The target was a NUDIX domain-containing protein from Pseudokineococcus, possibly one domain of a longer chain. Its binding site spanned several strands, their neighboring loops and a short stretch of helix.

The target sequence: MDGAAGRTDEEAVRRQRVAAYVLCRRGEAVLLSRLSPGTPRPGLWSLPGGGLEHGEHPREGARREAHEETGLDVVVGDVLDVGSSHFTGRAPDGRLEDFHGISLVFAGETDDEREPVVLDVGGTSDAAAWVPLADLASGAVGVTEVVRLALAAG

The starting design, a 67-residue minibinder: SIRRYEFERYTVYVVPVEDADELDDLPPGFPFEYDGYVYLAVANPDVDSDEVLKNLTLEKLYDMLFG

Backbone model:
Amino acid sequence: MDGAAGRTDEEAVRRQRVAAYVLCRRGEAVLLSRLSPGTPRPGLWSLPGGGLEHGEHPREGARREAHEETGLDVVVGDVLDVGSSHFTGRAPDGRLEDFHGISLVFAGETDDEREPVVLDVGGTSDAAAWVPLADLASGAVGVTEVVRLALAAG
Amino acid sequence: SIRRYEFERYTVYVVPVEDADELDDLPPGFPFEYDGYVYLAVANPDVDSDEVLKNLTLEKLYDMLFG
């Protein structure tokens, strides 16, 4: 078998990325942040989290992102679930890409009583709140896929 | 029907895989398939499409659409 020419993803540009998220509950509400107008899906609510920095422990990444996006100090616990998104595509210039995103969803807790507020003003989030589960269930509040993954696991 | 996500320099069109033919009349772009849907990223008409598309990656599209 020819090593390079016989593979399924000939000459593909491969990229693998890990993101870490934290699910914090308080009563019948969950801690979420709302995507800002400068993002792909403005107005949707997402789970605090994001891509890891190189060398960063996933729990530290989830804690850092939660602080940046909600202003709260959270304690990151056990893994609730793992998401995996793998897909390939051929760019118009002929470039073949092969992307694999891995999402780690952690349980989180916080005894921080401050009102959630986005600290990174002008960034990817423009609001933070304890969002009632009833608003999620009714569809009054739209959410990203990672929120749905987390709620199914937790 | 075709969903669309508009960004500053490109637009992403989305259909279920069973409706992929609905994208055939759109300009050439960056197609990919994920979780039962076909996506097509097309440079907006007011930008240099070669510049936009050469800098577009699946990682960026994933972050913009799902992050």

All structures and effects on binding described here were computed, and only experiments could confirm them.

## Positions 30 and 32

Changing phenylalanine 30 to tyrosine and phenylalanine 32 to asparagine was predicted to be damaging. The binder's Phe30 had lain against the target's Gly89–Pro92 stretch and Glu97, and its Phe32 against Phe87. The variant had no reliable pose. Losing ring-to-ring packing at 32 may have contributed, but the mutations were not separated.

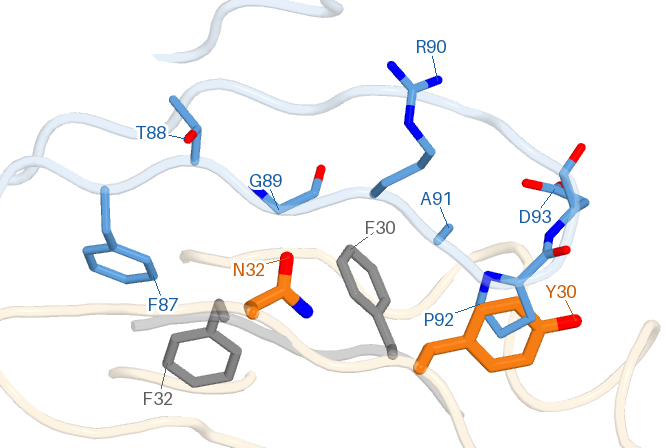
Tyr30 and Asn32 overlaid on the earlier pose near target Phe87 and Gly89–Pro92, with old side chains gray, new ones orange and target residues blue. Only one of the repeated predictions is pictured each time, with dashes for its possible hydrogen bonds; a bond that most other predictions lack is treated as absent in the text.

## Positions 9 and 34

Arginine 9 to lysine with tyrosine 34 to lysine was favored by the calculation, and became the best design so far. Binder position 9 had no lasting target contact either way. Lys34 still packed against the target's Phe87 but gave up the tyrosine's packing and hydrogen bond with Ser85. These contacts did not explain the gain.

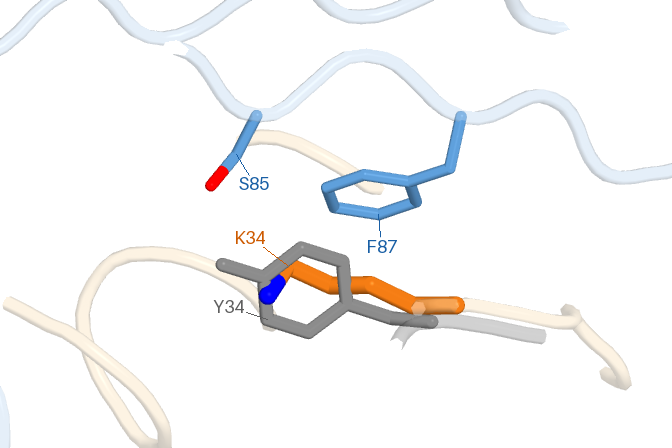
Tyrosine 34 to lysine, beside target Ser85 and Phe87.

## Position 58

Leucine 58 to tryptophan was predicted to be severely damaging. From the binder's third helix, leucine had nestled among the target's Phe87, Thr88, Glu97 and Phe99, its backbone hydrogen-bonded to Glu97. No dependable pose remained, suggesting that the indole ring was too bulky for this spot.

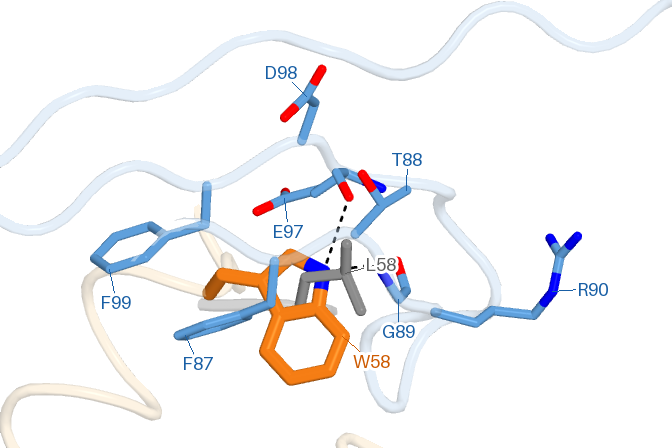
Leucine 58 to tryptophan, among target Phe87, Thr88, Glu97 and Phe99.

## Position 47

Valine 47 to glutamate was predicted to be highly advantageous, and was carried forward. Neither side chain touched the target consistently from this binder loop, so the effect was presumably indirect. Elsewhere, the binder's Phe7 and Met64 left the target's Pro40, while Tyr5, Glu8 and Phe66 gained packing against target Leu44, Gly38 and Phe87, respectively.

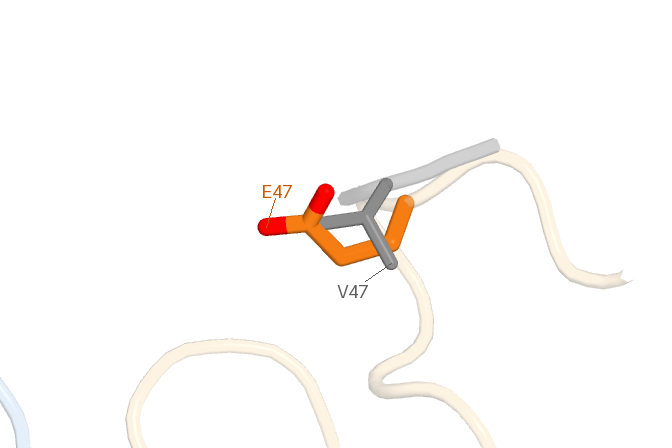
Valine 47 to glutamate, with the old binder overlaid on the new pose and no target residue close enough to draw.

## Positions 32 and 64

The calculation strongly disfavored phenylalanine 32 to leucine with methionine 64 to glutamate. The binder's Phe32 had packed on target Phe87, and its Met64 on target Leu35. The variant could not be placed with confidence. Removing a ring or putting a charge beside a leucine could each have been costly.

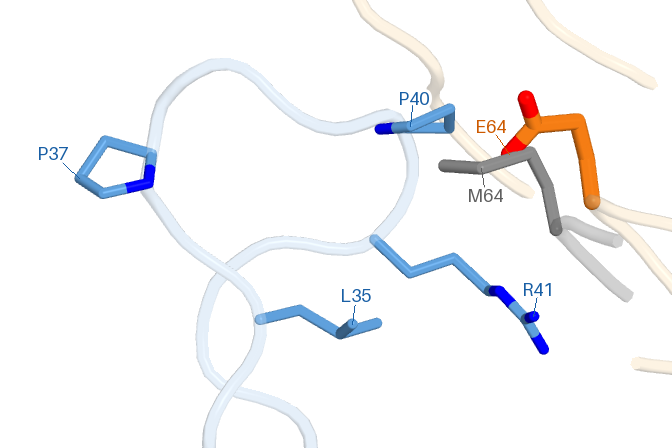
Methionine 64 to glutamate, near target Leu35, Pro37, Pro40 and Arg41.

## Positions 65 and 67

Leucine 65 to asparagine with glycine 67 to arginine was predicted to be very damaging. The binder's Leu65 had only brushed the target, but its terminal Gly67 had made backbone hydrogen bonds to target Ser46 and Thr144. No reliable pose emerged, perhaps because a long side chain did not fit at the chain's end.

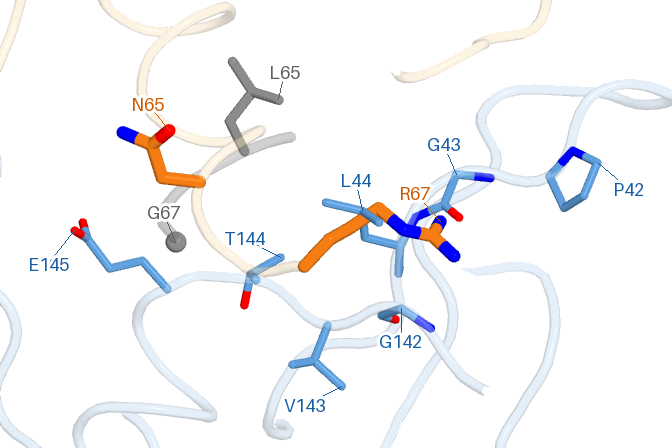
Asn65 and Arg67 overlaid on the earlier pose, near target Leu44, Thr144 and Glu145.

## Positions 33 and 67

Glutamate 33 to glutamine with glycine 67 to serine was heavily disfavored by the calculation. Binder position 33 grazed the target's Phe87 and Thr88 either way. Ser67 lost glycine's hydrogen bonds and merely skimmed target Tyr21. The pose shifted, and a salt bridge from binder Lys34 to target Glu145 broke. Even a small side chain may have been too much at 67, though it was not tested alone.

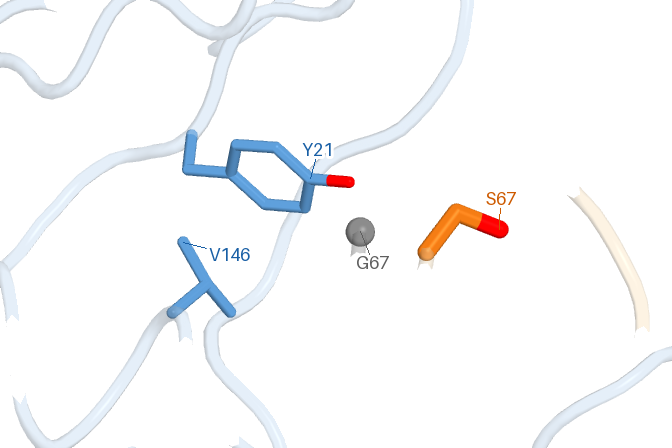
Glycine 67 to serine, near target Tyr21 and Val146.

## Positions 8 and 17

Glutamate 8 to proline with valine 17 to alanine was predicted to be markedly damaging. The binder's Pro8 lost glutamate's contact with target Gly38, while position 17 made no steady contact in either form. Several binder residues settled against target Pro40, and Tyr62 lost its hydrogen bond to target Ser103. Proline's rigid backbone might have reshaped the loop.

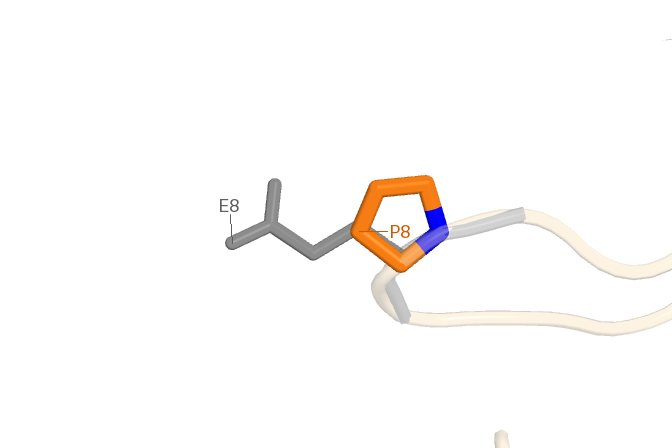
Glutamate 8 to proline, with the old binder overlaid on the new pose and no target residue within drawing range.

## Positions 5 and 59

Tyrosine 5 to leucine with glutamate 59 to isoleucine was strongly disfavored by the calculation. The binder's Tyr5 had rested on target Leu44, and its Glu59 had formed salt bridges with target Arg15 and Arg17. The variant's pose was uncertain. Isoleucine could not pair with those charges, a plausible part of the loss.

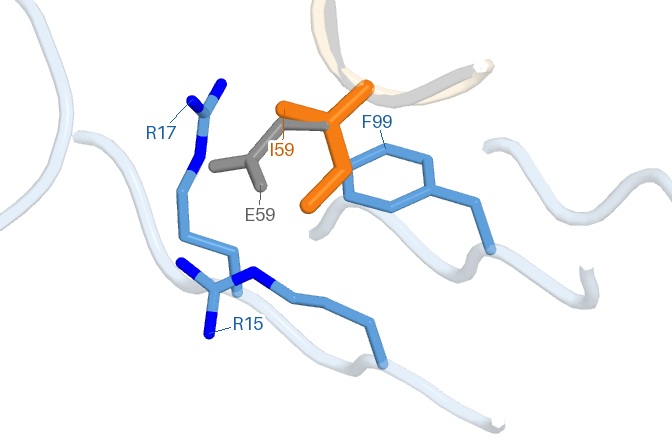
Glutamate 59 to isoleucine, overlaid on the earlier pose beside target Arg15, Arg17 and Phe99.

## Positions 44 and 66

Asparagine 44 to serine with phenylalanine 66 to methionine was predicted to be seriously damaging. Binder position 44 lost a faint contact with target Arg41. Met66 kept phenylalanine's packing on target Glu145 and its backbone hydrogen bond with Val146, but no longer packed on Phe87.

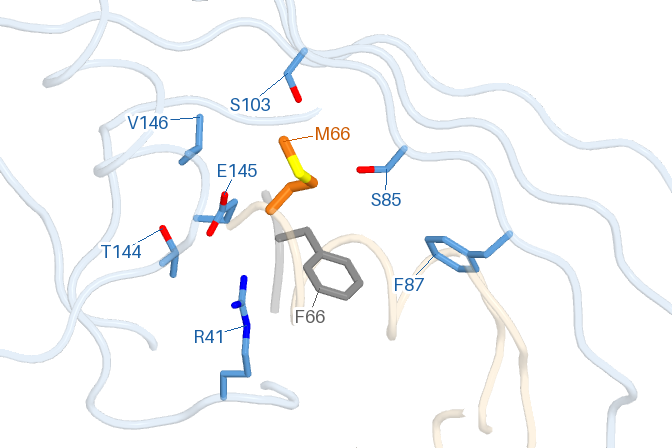
Phenylalanine 66 to methionine, near target Phe87, Glu145 and Val146.

## Position 66

On its own, phenylalanine 66 to methionine was sharply disfavored by the calculation. Here the binder's Met66 reached target Phe87 but lost Glu145 and the bond with Val146. In both variants, flexible methionine held only part of what the broad, flat ring had held, suggesting that shape mattered as well as hydrophobicity.

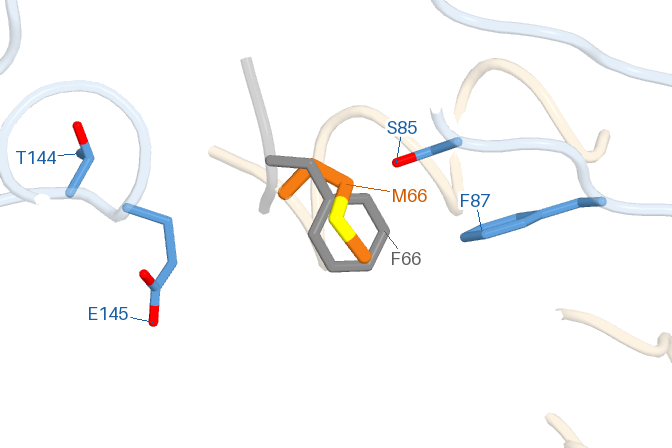
Phenylalanine 66 to methionine, beside target Ser85, Phe87, Thr144 and Glu145.

## Position 29

Glycine 29 to threonine was predicted to be highly damaging. Both residues made only glancing contact with target Pro92, yet the binder's Lys34 lost its salt bridge and its Phe66 left target Phe87. This binder loop may have needed a backbone conformation that glycine adopts more easily than branched threonine.

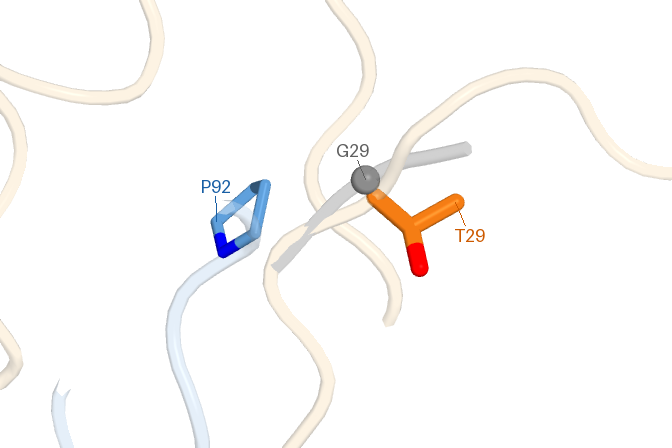
Glycine 29 to threonine near target Pro92, with the old binder overlaid on the new pose.

## Position 59

The calculation heavily disfavored glutamate 59 to tryptophan. The binder's Trp59 packed against the same target residues, Arg15, Arg17 and Phe99, but both salt bridges were gone. Packing apparently could not replace a negative charge beside two arginines.

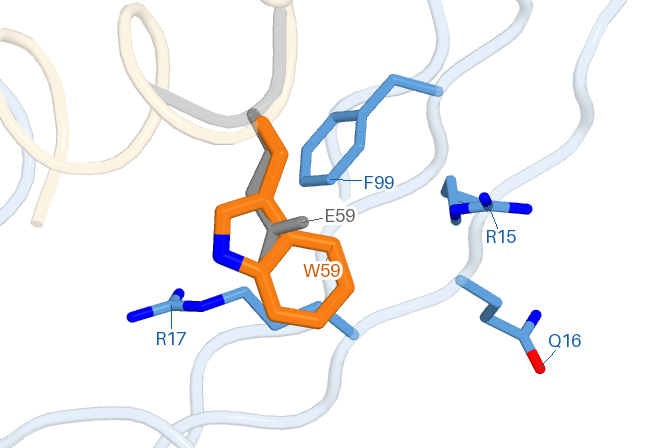
Glutamate 59 to tryptophan, against target Arg15, Arg17 and Phe99.

## Positions 59 and 62

Glutamate 59 to aspartate with tyrosine 62 to valine was predicted to be severely damaging. The binder's shorter Asp59 kept the salt bridge to target Arg15, but had only a backbone hydrogen bond to Arg17. Val62 still touched target Phe87 and Phe99, but lost tyrosine's packing on Ser85 and Gly101 and its hydrogen bond to Ser103. The pose moved, and lost reach at either position could have been responsible.

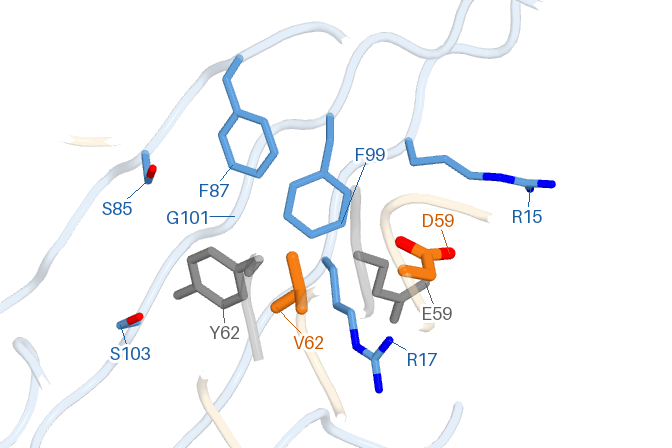
Glutamate 59 to aspartate and tyrosine 62 to valine, near target Arg15, Arg17, Phe87, Phe99 and Ser103.

## Positions 30 and 31

Phenylalanine 30 to tyrosine with proline 31 to valine was predicted to be advantageous, giving a new best design so far. In the binder's third strand, Tyr30 stayed on the target's Gly89–Ala91, left Pro92 and gained a hydrogen bond to Glu97. Val31 formed a backbone hydrogen bond with target Arg90, which proline had only grazed. Valine has the backbone NH that proline lacks, and tyrosine adds a hydroxyl, so either could have helped.

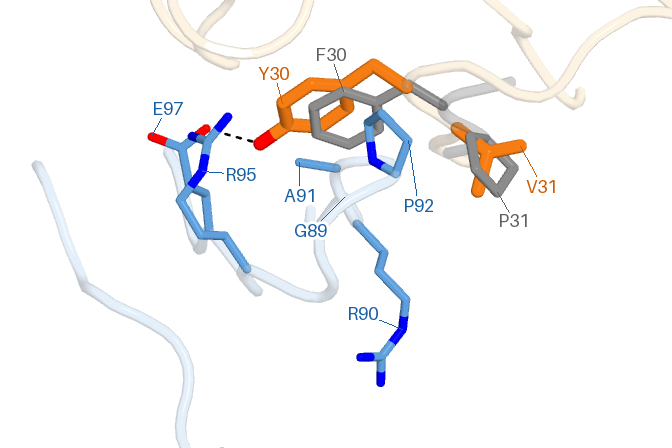
Phenylalanine 30 to tyrosine and proline 31 to valine, along target Gly89–Pro92 and Glu97.

## Positions 5 and 30

Tyrosine 5 to phenylalanine with tyrosine 30 back to phenylalanine was disfavored by the calculation. The pose shifted, and the binder's Phe5 packed on target Pro40 instead of Leu44. Phe30 regained target Pro92 but could not hydrogen-bond to Glu97. Either missing hydroxyl might have mattered.

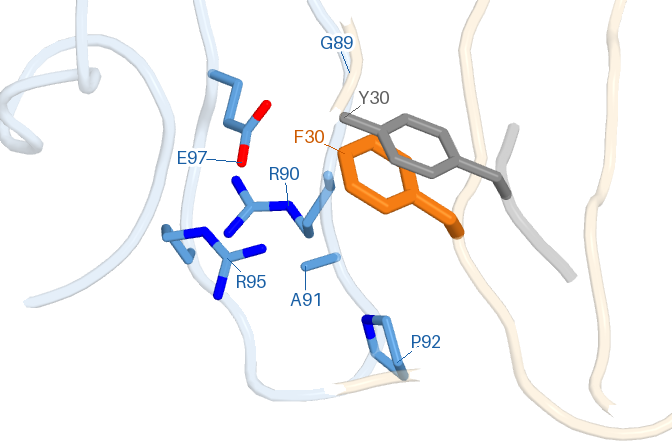
Tyrosine 30 to phenylalanine, near target Gly89–Pro92 and Glu97.

## Positions 8 and 44

Glutamate 8 to aspartate with asparagine 44 to alanine was predicted to be damaging. The binder's Glu8 had lightly touched the target loop around Gly38, and its Asn44 had packed on target Arg41. Neither shorter replacement held a contact, and the binder's Tyr62 lost its bond to target Ser103. Reach may have counted even at these loop positions.

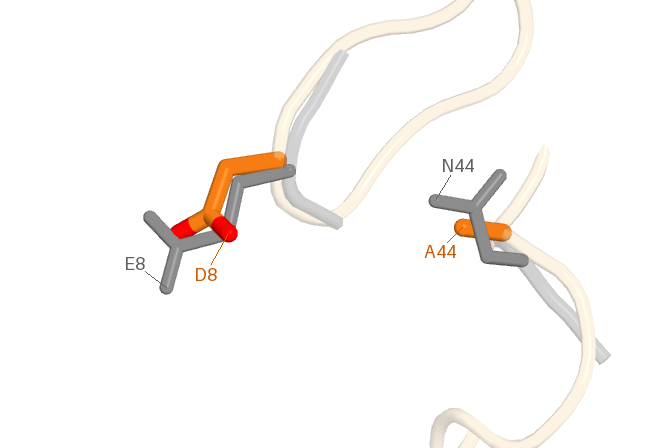
Glutamate 8 to aspartate and asparagine 44 to alanine, with the old binder overlaid on the new pose and no target residue near enough to draw.

## What this target wanted

The best design overall carried Lys9, Tyr30, Val31, Lys34 and Glu47. It was strongly favored over the start by the calculation, with a confidently predicted interface.

Its sequence: SIRRYEFEKYTVYVVPVEDADELDDLPPGYVFEKDGYVYLAVANPDEDSDEVLKNLTLEKLYDMLFG

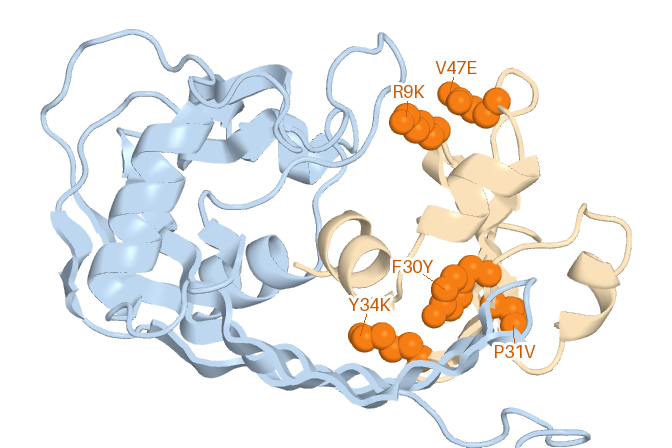
The final complex, with the target pale blue, the binder pale orange and the side chains that differ from the start as orange spheres.

The predictions favored a hydrophobic center around the target's Phe87 and Phe99, built from the binder's Phe32, Leu58, Tyr62 and Phe66. Single mutations supported leucine over tryptophan at 58 and phenylalanine over methionine at 66, while the evidence for rings at 32 and 62 came from paired changes. Beside that center, the target's Arg15 and Arg17 were best met by glutamate at binder position 59, with Asp63 also pairing with Arg17.

At the edges, the predictions favored the binder's Tyr30 and Val31 together, hydrogen-bonded to target Glu97 and Arg90, and a terminal glycine bonded to target Ser46 and Thr144. Lys34, adopted along with Lys9, ended up paired with target Glu145. Glu47 and Gly29 were preferred despite little or no direct contact. The changes to avoid, by these calculations, were added bulk at binder positions 29, 58 and probably 67, loss of the charge at 59, and trading the rings around the target's Phe87 for smaller or more flexible side chains.